Mutating a minibinder against a clostridial nucleotidyltransferase domain

The target is a nucleotidyltransferase domain-containing protein from Clostridia. The site combines helix, strand and loop, with aromatic, aliphatic and charged side chains.

Target sequence: MAVTSLQEIRKTINSICQDDRINRIVLFGSYARGSEDDHSDIDLFIDSDRQITGFDYFELKACFEDALGCEIDLVSDVDLIPYSRIENEIRTTGVTVYER

Starting binder sequence: MEEEEEEEEEAILEAAKAILRALYKALRERYNELKARGEPGREEIEAVRILMDALYEVRRILIRARQQ

Here is the predicted structure of the unmutated complex.
């Protein structure tokens, strides 16, 4: 069963986030807007000062997916293109769910 | 002609994404199996990590292509 509320997402992320390299995690997309449905992915942005890449990225993604019970779309600060549609969405609709 | 090429490019990107997803899931499962057995196959564990790093770089290329 997918986690369906911002508070449940925040609680889950805070309970499993143990990596000191993570500065901030921002929820965006349909879950941040309150327009999600049963098929919506949870969209998360991670700010790690570009330190989480490669194998570490995939392990973190899997860790979040396991804890949340559904697939997520994990956007890294390494992935983000300035002024892109995704960057704008994170900035305008994003809700911080974890901050160091 | 250009329409056909664009449709072909999109199909290739979608196939690449599907293959990438399948590969990293398989590699992650293999990595977890190797770790659970302790330290047998240190070279195999290293090879899996290198492959996952390479897949991450391919993922970055695909993401940038989609944002262009």

The 68-residue binder has two helices and begins without a reliable placement on the target. All structures, and all outcomes judged from their interfaces, are computed rather than measured. Mutations always refer to the binder.

Candidate 1. Problem: What does R21H/D53E/L55V do? Position 21 lies in helix 1 and the others in helix 2, all without known contacts. Solution: It ranks worse than the start and has no settled position on the target, so contacts cannot explain the drop.

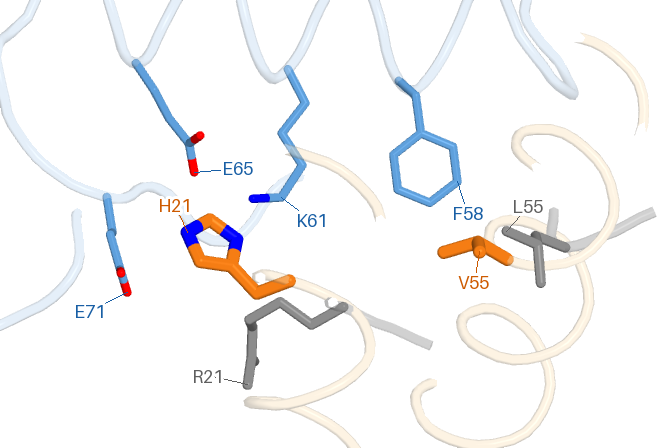
R21H and L55V with target F58, K61, E65 and E71; old side chains are gray, new ones orange and target residues blue. Only one of the repeated predictions is pictured each time, with dashes for its possible hydrogen bonds; only those that persist from model to model count as bonds in the text.

Candidate 2. Problem: How does R59F, exchanging a positive charge in helix 2 for an aromatic ring, compare? Solution: It is predicted to be harmless but no help. Placement stays uncertain, and the start is kept.

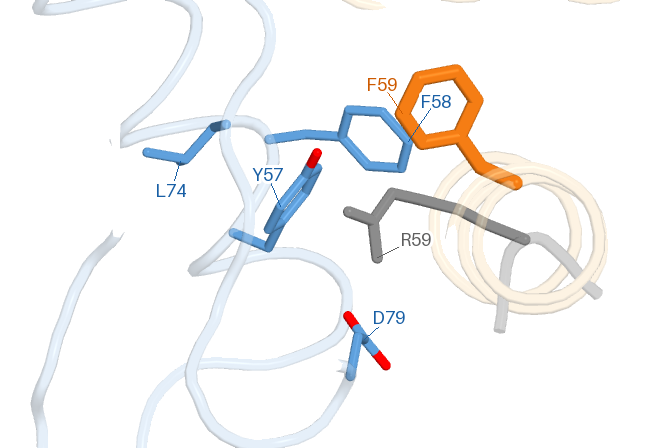
R59F with target Y57, F58, L74 and D79.

Candidate 3. Problem: What follows from E4G/K25L/E33R/Y56F, which alters three charged residues in helix 1 and removes a hydroxyl in helix 2? Solution: The candidate ranks level with the start, still lacks a dependable fit and is set aside.

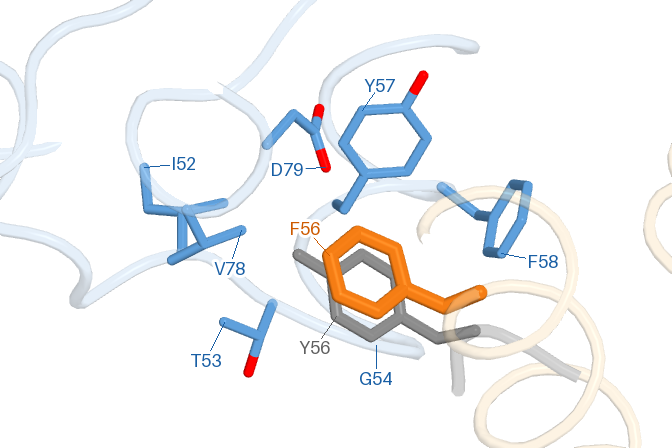
Y56F with target T53, G54, Y57, F58 and V78.

Candidate 4. Problem: How does R49H/D53H/R59Y/Q67A fare, with three charges and an amide replaced along helix 2? Solution: It underperforms in silico, and no trustworthy interface shows why.

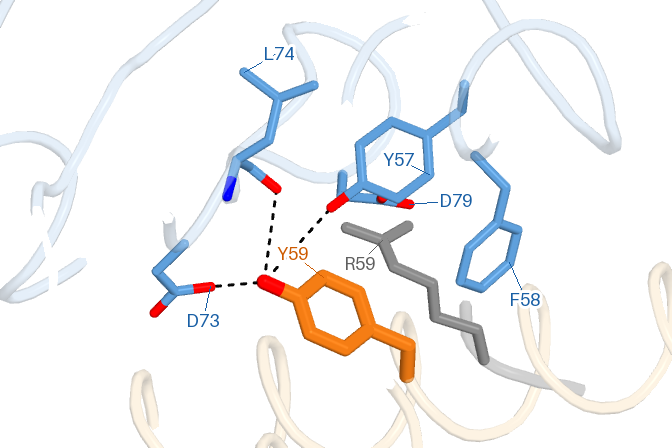
R59Y with target Y57, F58, D73, L74 and D79.

Candidate 5. Problem: What about R28Y/R59E/I63P, with a ring in helix 1 and a charge reversal and proline in helix 2? Solution: The set is predicted to be harmful, and placement remains unresolved. Proline may disrupt the helix, though its effect is not isolated.

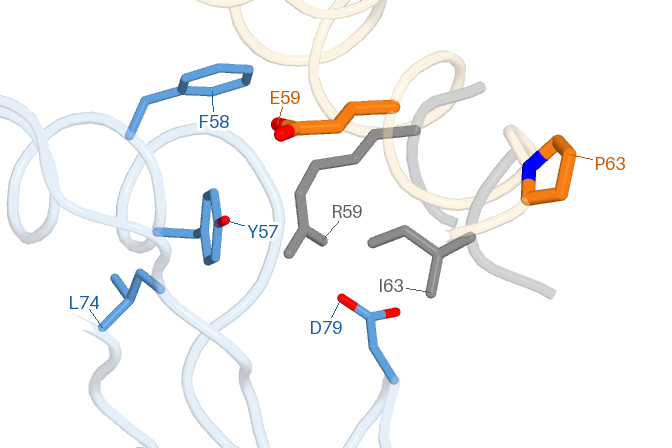
R59E and I63P with target Y57, F58, L74 and D79.

Candidate 6. Problem: Y24F/D53T/R59K removes a hydroxyl in helix 1, and drops an acid and swaps bases in helix 2. What results? Solution: It ranks below the start, with no reliable contacts to interpret.

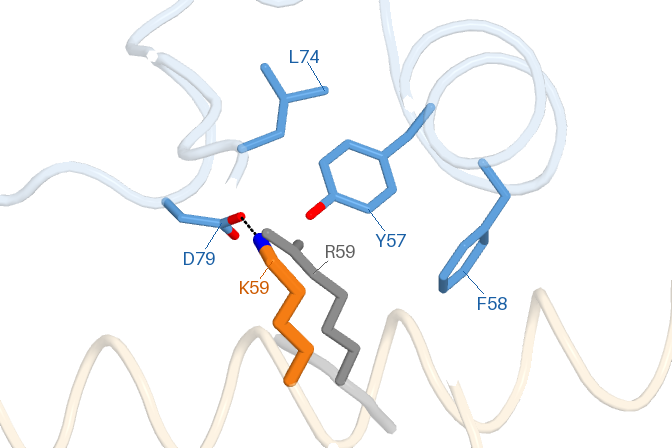
R59K with target Y57, F58, L74 and D79.

Candidate 7. Problem: R21G/R49E/L55Q puts glycine in helix 1, and an acid and an amide in helix 2. How does it compare? Solution: By the model, it is less likely to bind. Its position is again uncertain, although glycine generally makes helices less stable.

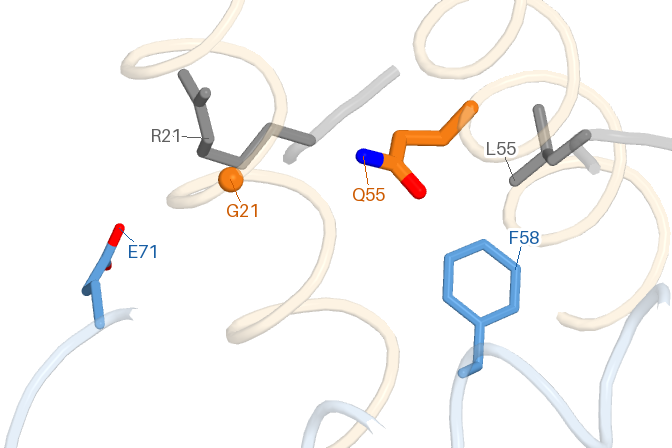
R21G and L55Q with target F58 and E71.

Candidate 8. Problem: What happens when Y24V/Y31L/L55V shrinks two tyrosines in helix 1 and a leucine in helix 2? Solution: The candidate ranks worse and finds no clear seat on the target.

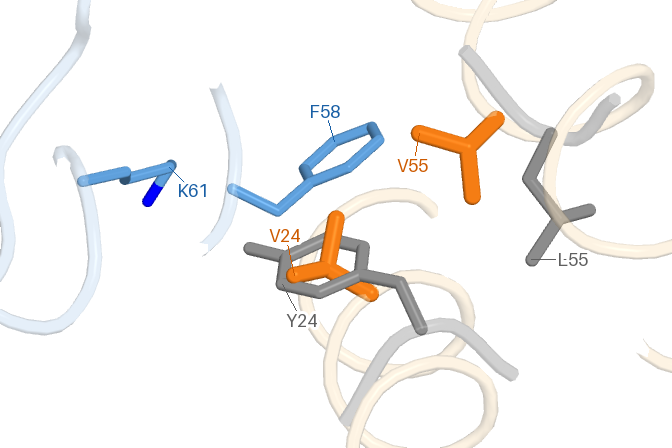
Y24V and L55V with target F58 and K61.

Candidate 9. Problem: What does Y56R do by replacing a ring in helix 2 with a flexible, charged chain? Solution: It is predicted to be harmful. Position 56 may prefer a ring, but no dependable structure confirms this.

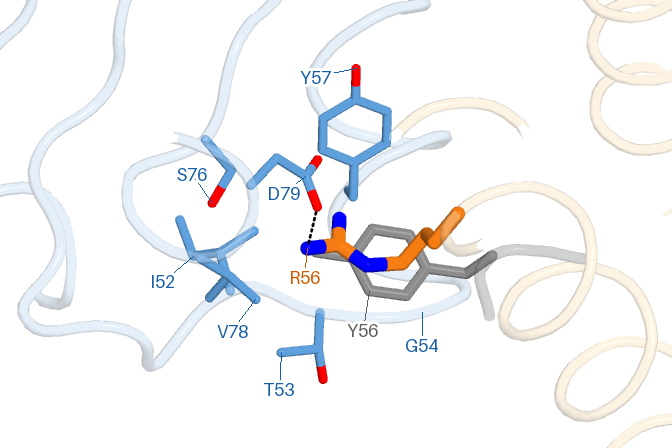
Y56R with target T53, G54, Y57, V78 and D79.

Candidate 10. Problem: How does Y24F/K25R/Y31F, three conservative swaps in helix 1, perform? Solution: It ranks about the same and remains unplaced. The start is still the best design so far.

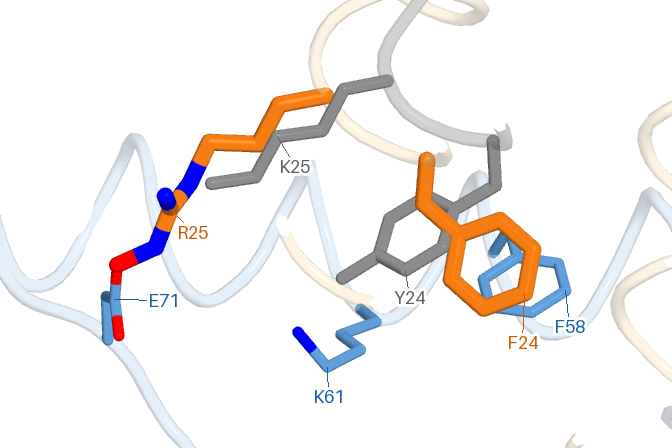
Y24F and K25R with target F58, K61 and E71.

Candidate 11. Problem: What does M52F change? The flexible methionine in helix 2 has no known partner. Solution: It outperforms the start in silico by a wide margin and is carried forward. The binder now has a credible placement, with F52 against target F55 and F58. A rigid ring probably fits this aromatic pair well enough to anchor the helix.

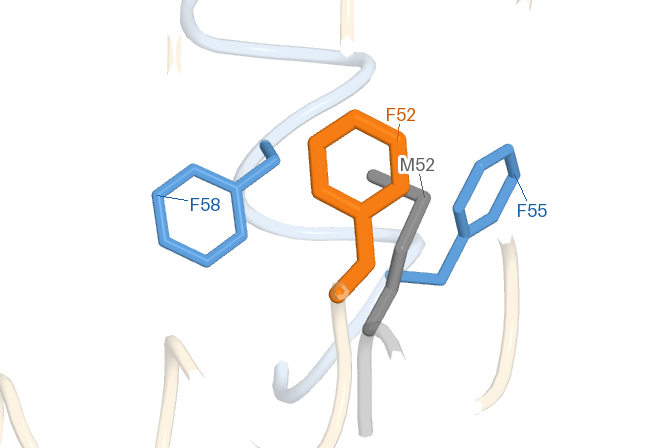
M52F with target F55 and F58.

Candidate 12. Problem: What does N32R/G41A/R49K/Y56F add to that design? N32 in helix 1 and G41 in the loop have no lasting target contact. In helix 2, R49 rests on target F55, and Y56 on target T53, G54, Y57 and F58.

Solution: It ranks better, and all four mutations are kept. R32 forms a salt bridge with target D66, K49 and F56 keep the earlier packing, and A41 stays off the interface. Binder Y24 loses a hydrogen bond to the backbone of target A62. The new charge pair may explain the gain, but it is not tested alone.

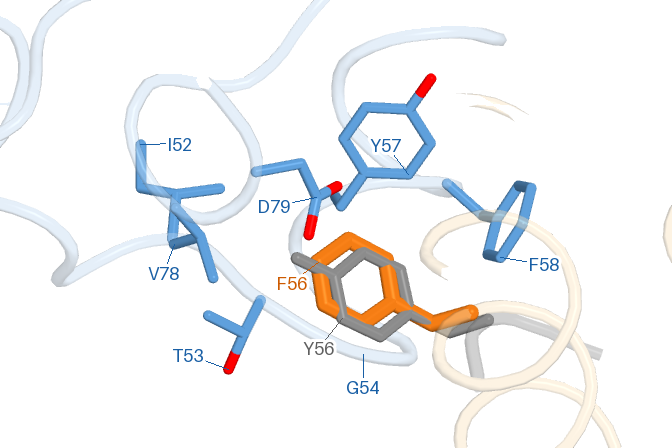
Y56F with target T53, G54, Y57, F58 and V78.

Candidate 13. Problem: How does K49L/R64Y/R66N/Q67Y, all in helix 2, fare? K49 lies on target F55, R64 grazes target I81, and R66 has no steady partner. Q67 hydrogen-bonds to target S84 and the backbone of D79 and I81, and packs against I81 and S84.

Solution: It ranks far worse and is dropped. L49 still meets target F55, Y64 contacts target I81, and Y67 shifts to target R85 and I86 without those hydrogen bonds. Binder R21 and R60 gain contacts, but the R32 salt bridge disappears, as does the bond from binder D53 to the target F55 backbone. The added packing apparently cannot replace the lost polar bonds.

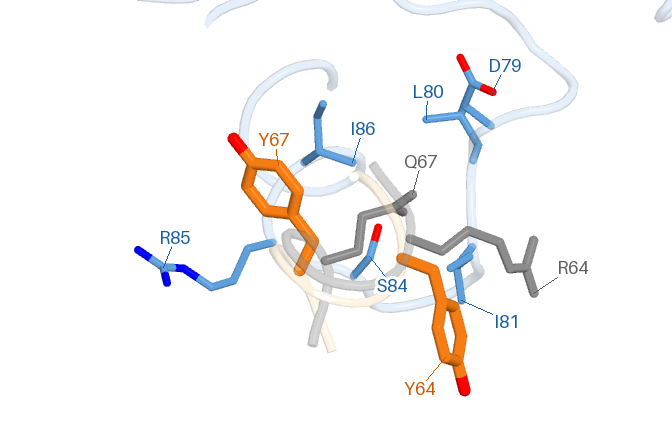
Q67Y and R64Y with target D79, I81, S84, R85 and I86.

Candidate 14. Problem: What is the effect of A16L/R60V/I63Y? A16 in helix 1 has no steady target contact. In helix 2, R60 only brushes target D79, while I63 packs against it.

Solution: The set is predicted to be helpful and becomes the best design so far. V60 meets target V78, Y63 spans target V75 and D79, and binder R64 gains a hydrogen bond to the target V78 backbone. L16 stays off the interface. Better coverage of the two target valines is a plausible cause, though no single mutation can be credited.

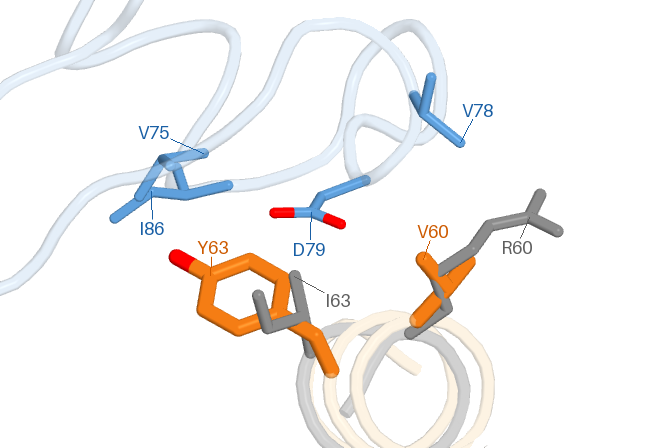
I63Y and R60V with target V75, V78 and D79.

Candidate 15. Problem: How does R28Q/K49A/L55W/Q67R compare? R28 in helix 1 touches target A62 and forms a salt bridge with target E65. In helix 2, K49 covers target F55, L55 meets target F58, and Q67 bonds to the target loop around I81.

Solution: By the model, it is much less likely to bind, and it is discarded. The binder no longer has a reliable placement. Tryptophan may crowd target F58 while alanine uncovers target F55, but four interface positions change at once.

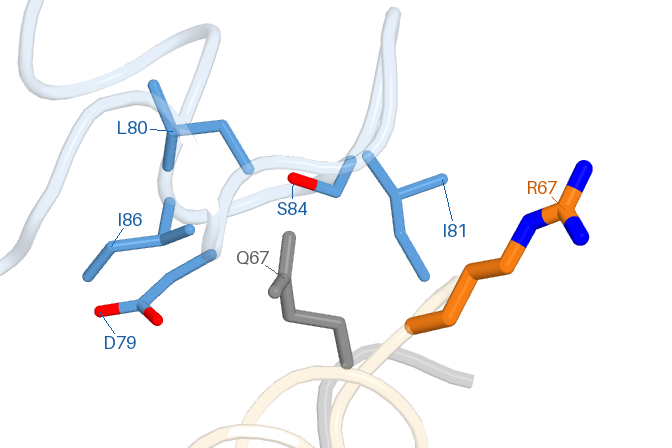
Q67R, with the variant laid onto the earlier design's pose, beside target D79, L80, I81, S84 and I86.

Candidate 16. Problem: What does R28L/K49H/Y63E/Q67R do? R28, K49 and Q67 start with the contacts just described, and Y63 lies on target V75 and D79.

Solution: It underperforms badly in silico and is not kept. L28 retains target A62 without the salt bridge, and H49 retains target F55. E63 loses target V75, and R67 only skims target I81. Binder R59 gains a bond to the target L74 backbone, while binder Y24, R59 and V60 each lose packing. Likely costs are the missing Q67 bonds and an acid placed against acidic target D79.

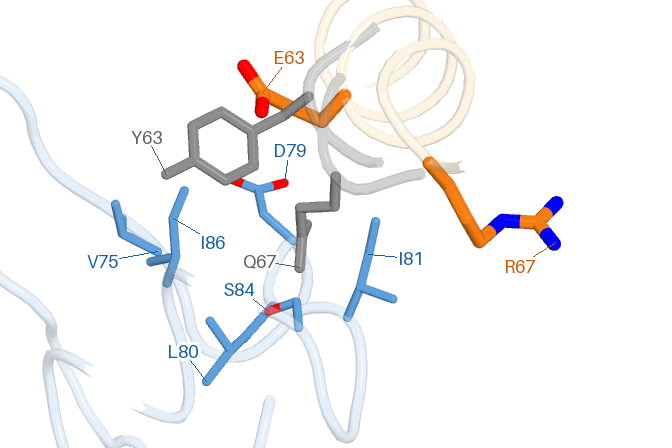
Q67R and Y63E with target V75, D79, I81 and S84.

Candidate 17. Problem: How does R28L/A47E/R59K perform? R28 contacts target A62 and E65. In helix 2, A47 has no steady partner, while R59 packs against target Y57 and F58 and forms a salt bridge with target D79.

Solution: It ranks better and is carried forward. L28 keeps only target A62, and E47 makes no steady contact. K59 keeps the salt bridge and adds hydrogen bonds to target Y57 and the L74 backbone. Binder Y63 gains a bond to target D73, and Y24 regains its bond to target A62. This richer network may explain the gain. R28L and R59K also appear in candidates that rank worse, so context probably matters.

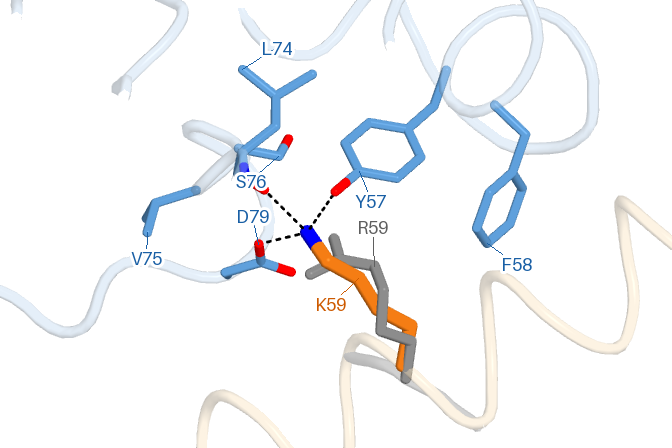
R59K with target Y57, F58, L74 and D79.

Candidate 17 is the best overall, ranking far above the start with a confidently predicted interface.

Final binder sequence: MEEEEEEEEEAILEALKAILRALYKALLERYRELKARGEPAREEIEEVKILFDALFEVKVILYRARQQ

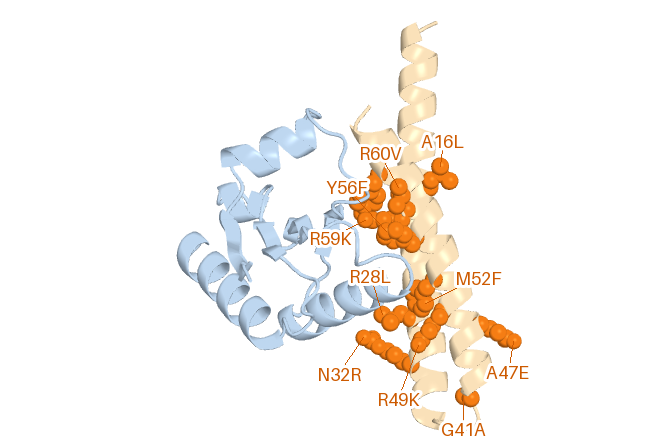
The final complex, with the target pale blue, the binder pale orange and side chains that differ from the start as orange spheres.

The predictions favor, most clearly, phenylalanine at binder position 52 against target F55 and F58, with a second ring at 56 and leucine at 55 alongside. Further along helix 2, they favor valine at 60 on target V78 and tyrosine at 63 over target D73, V75 and D79. Binder Y24 adds packing on target F58, K61 and E65.

Around this core, the best model pairs positive binder residues with target acids: K59 with D79, R32 with D66, R66 with D73, and R21 and K25 with E71. Binder Q67 hydrogen-bonds to the target loop around I81.

The predictions argue against arginine at 56 and, less directly, proline or an acid at 63. They also favor keeping Q67 and K49, although every large setback replaces both, so their contributions cannot be separated.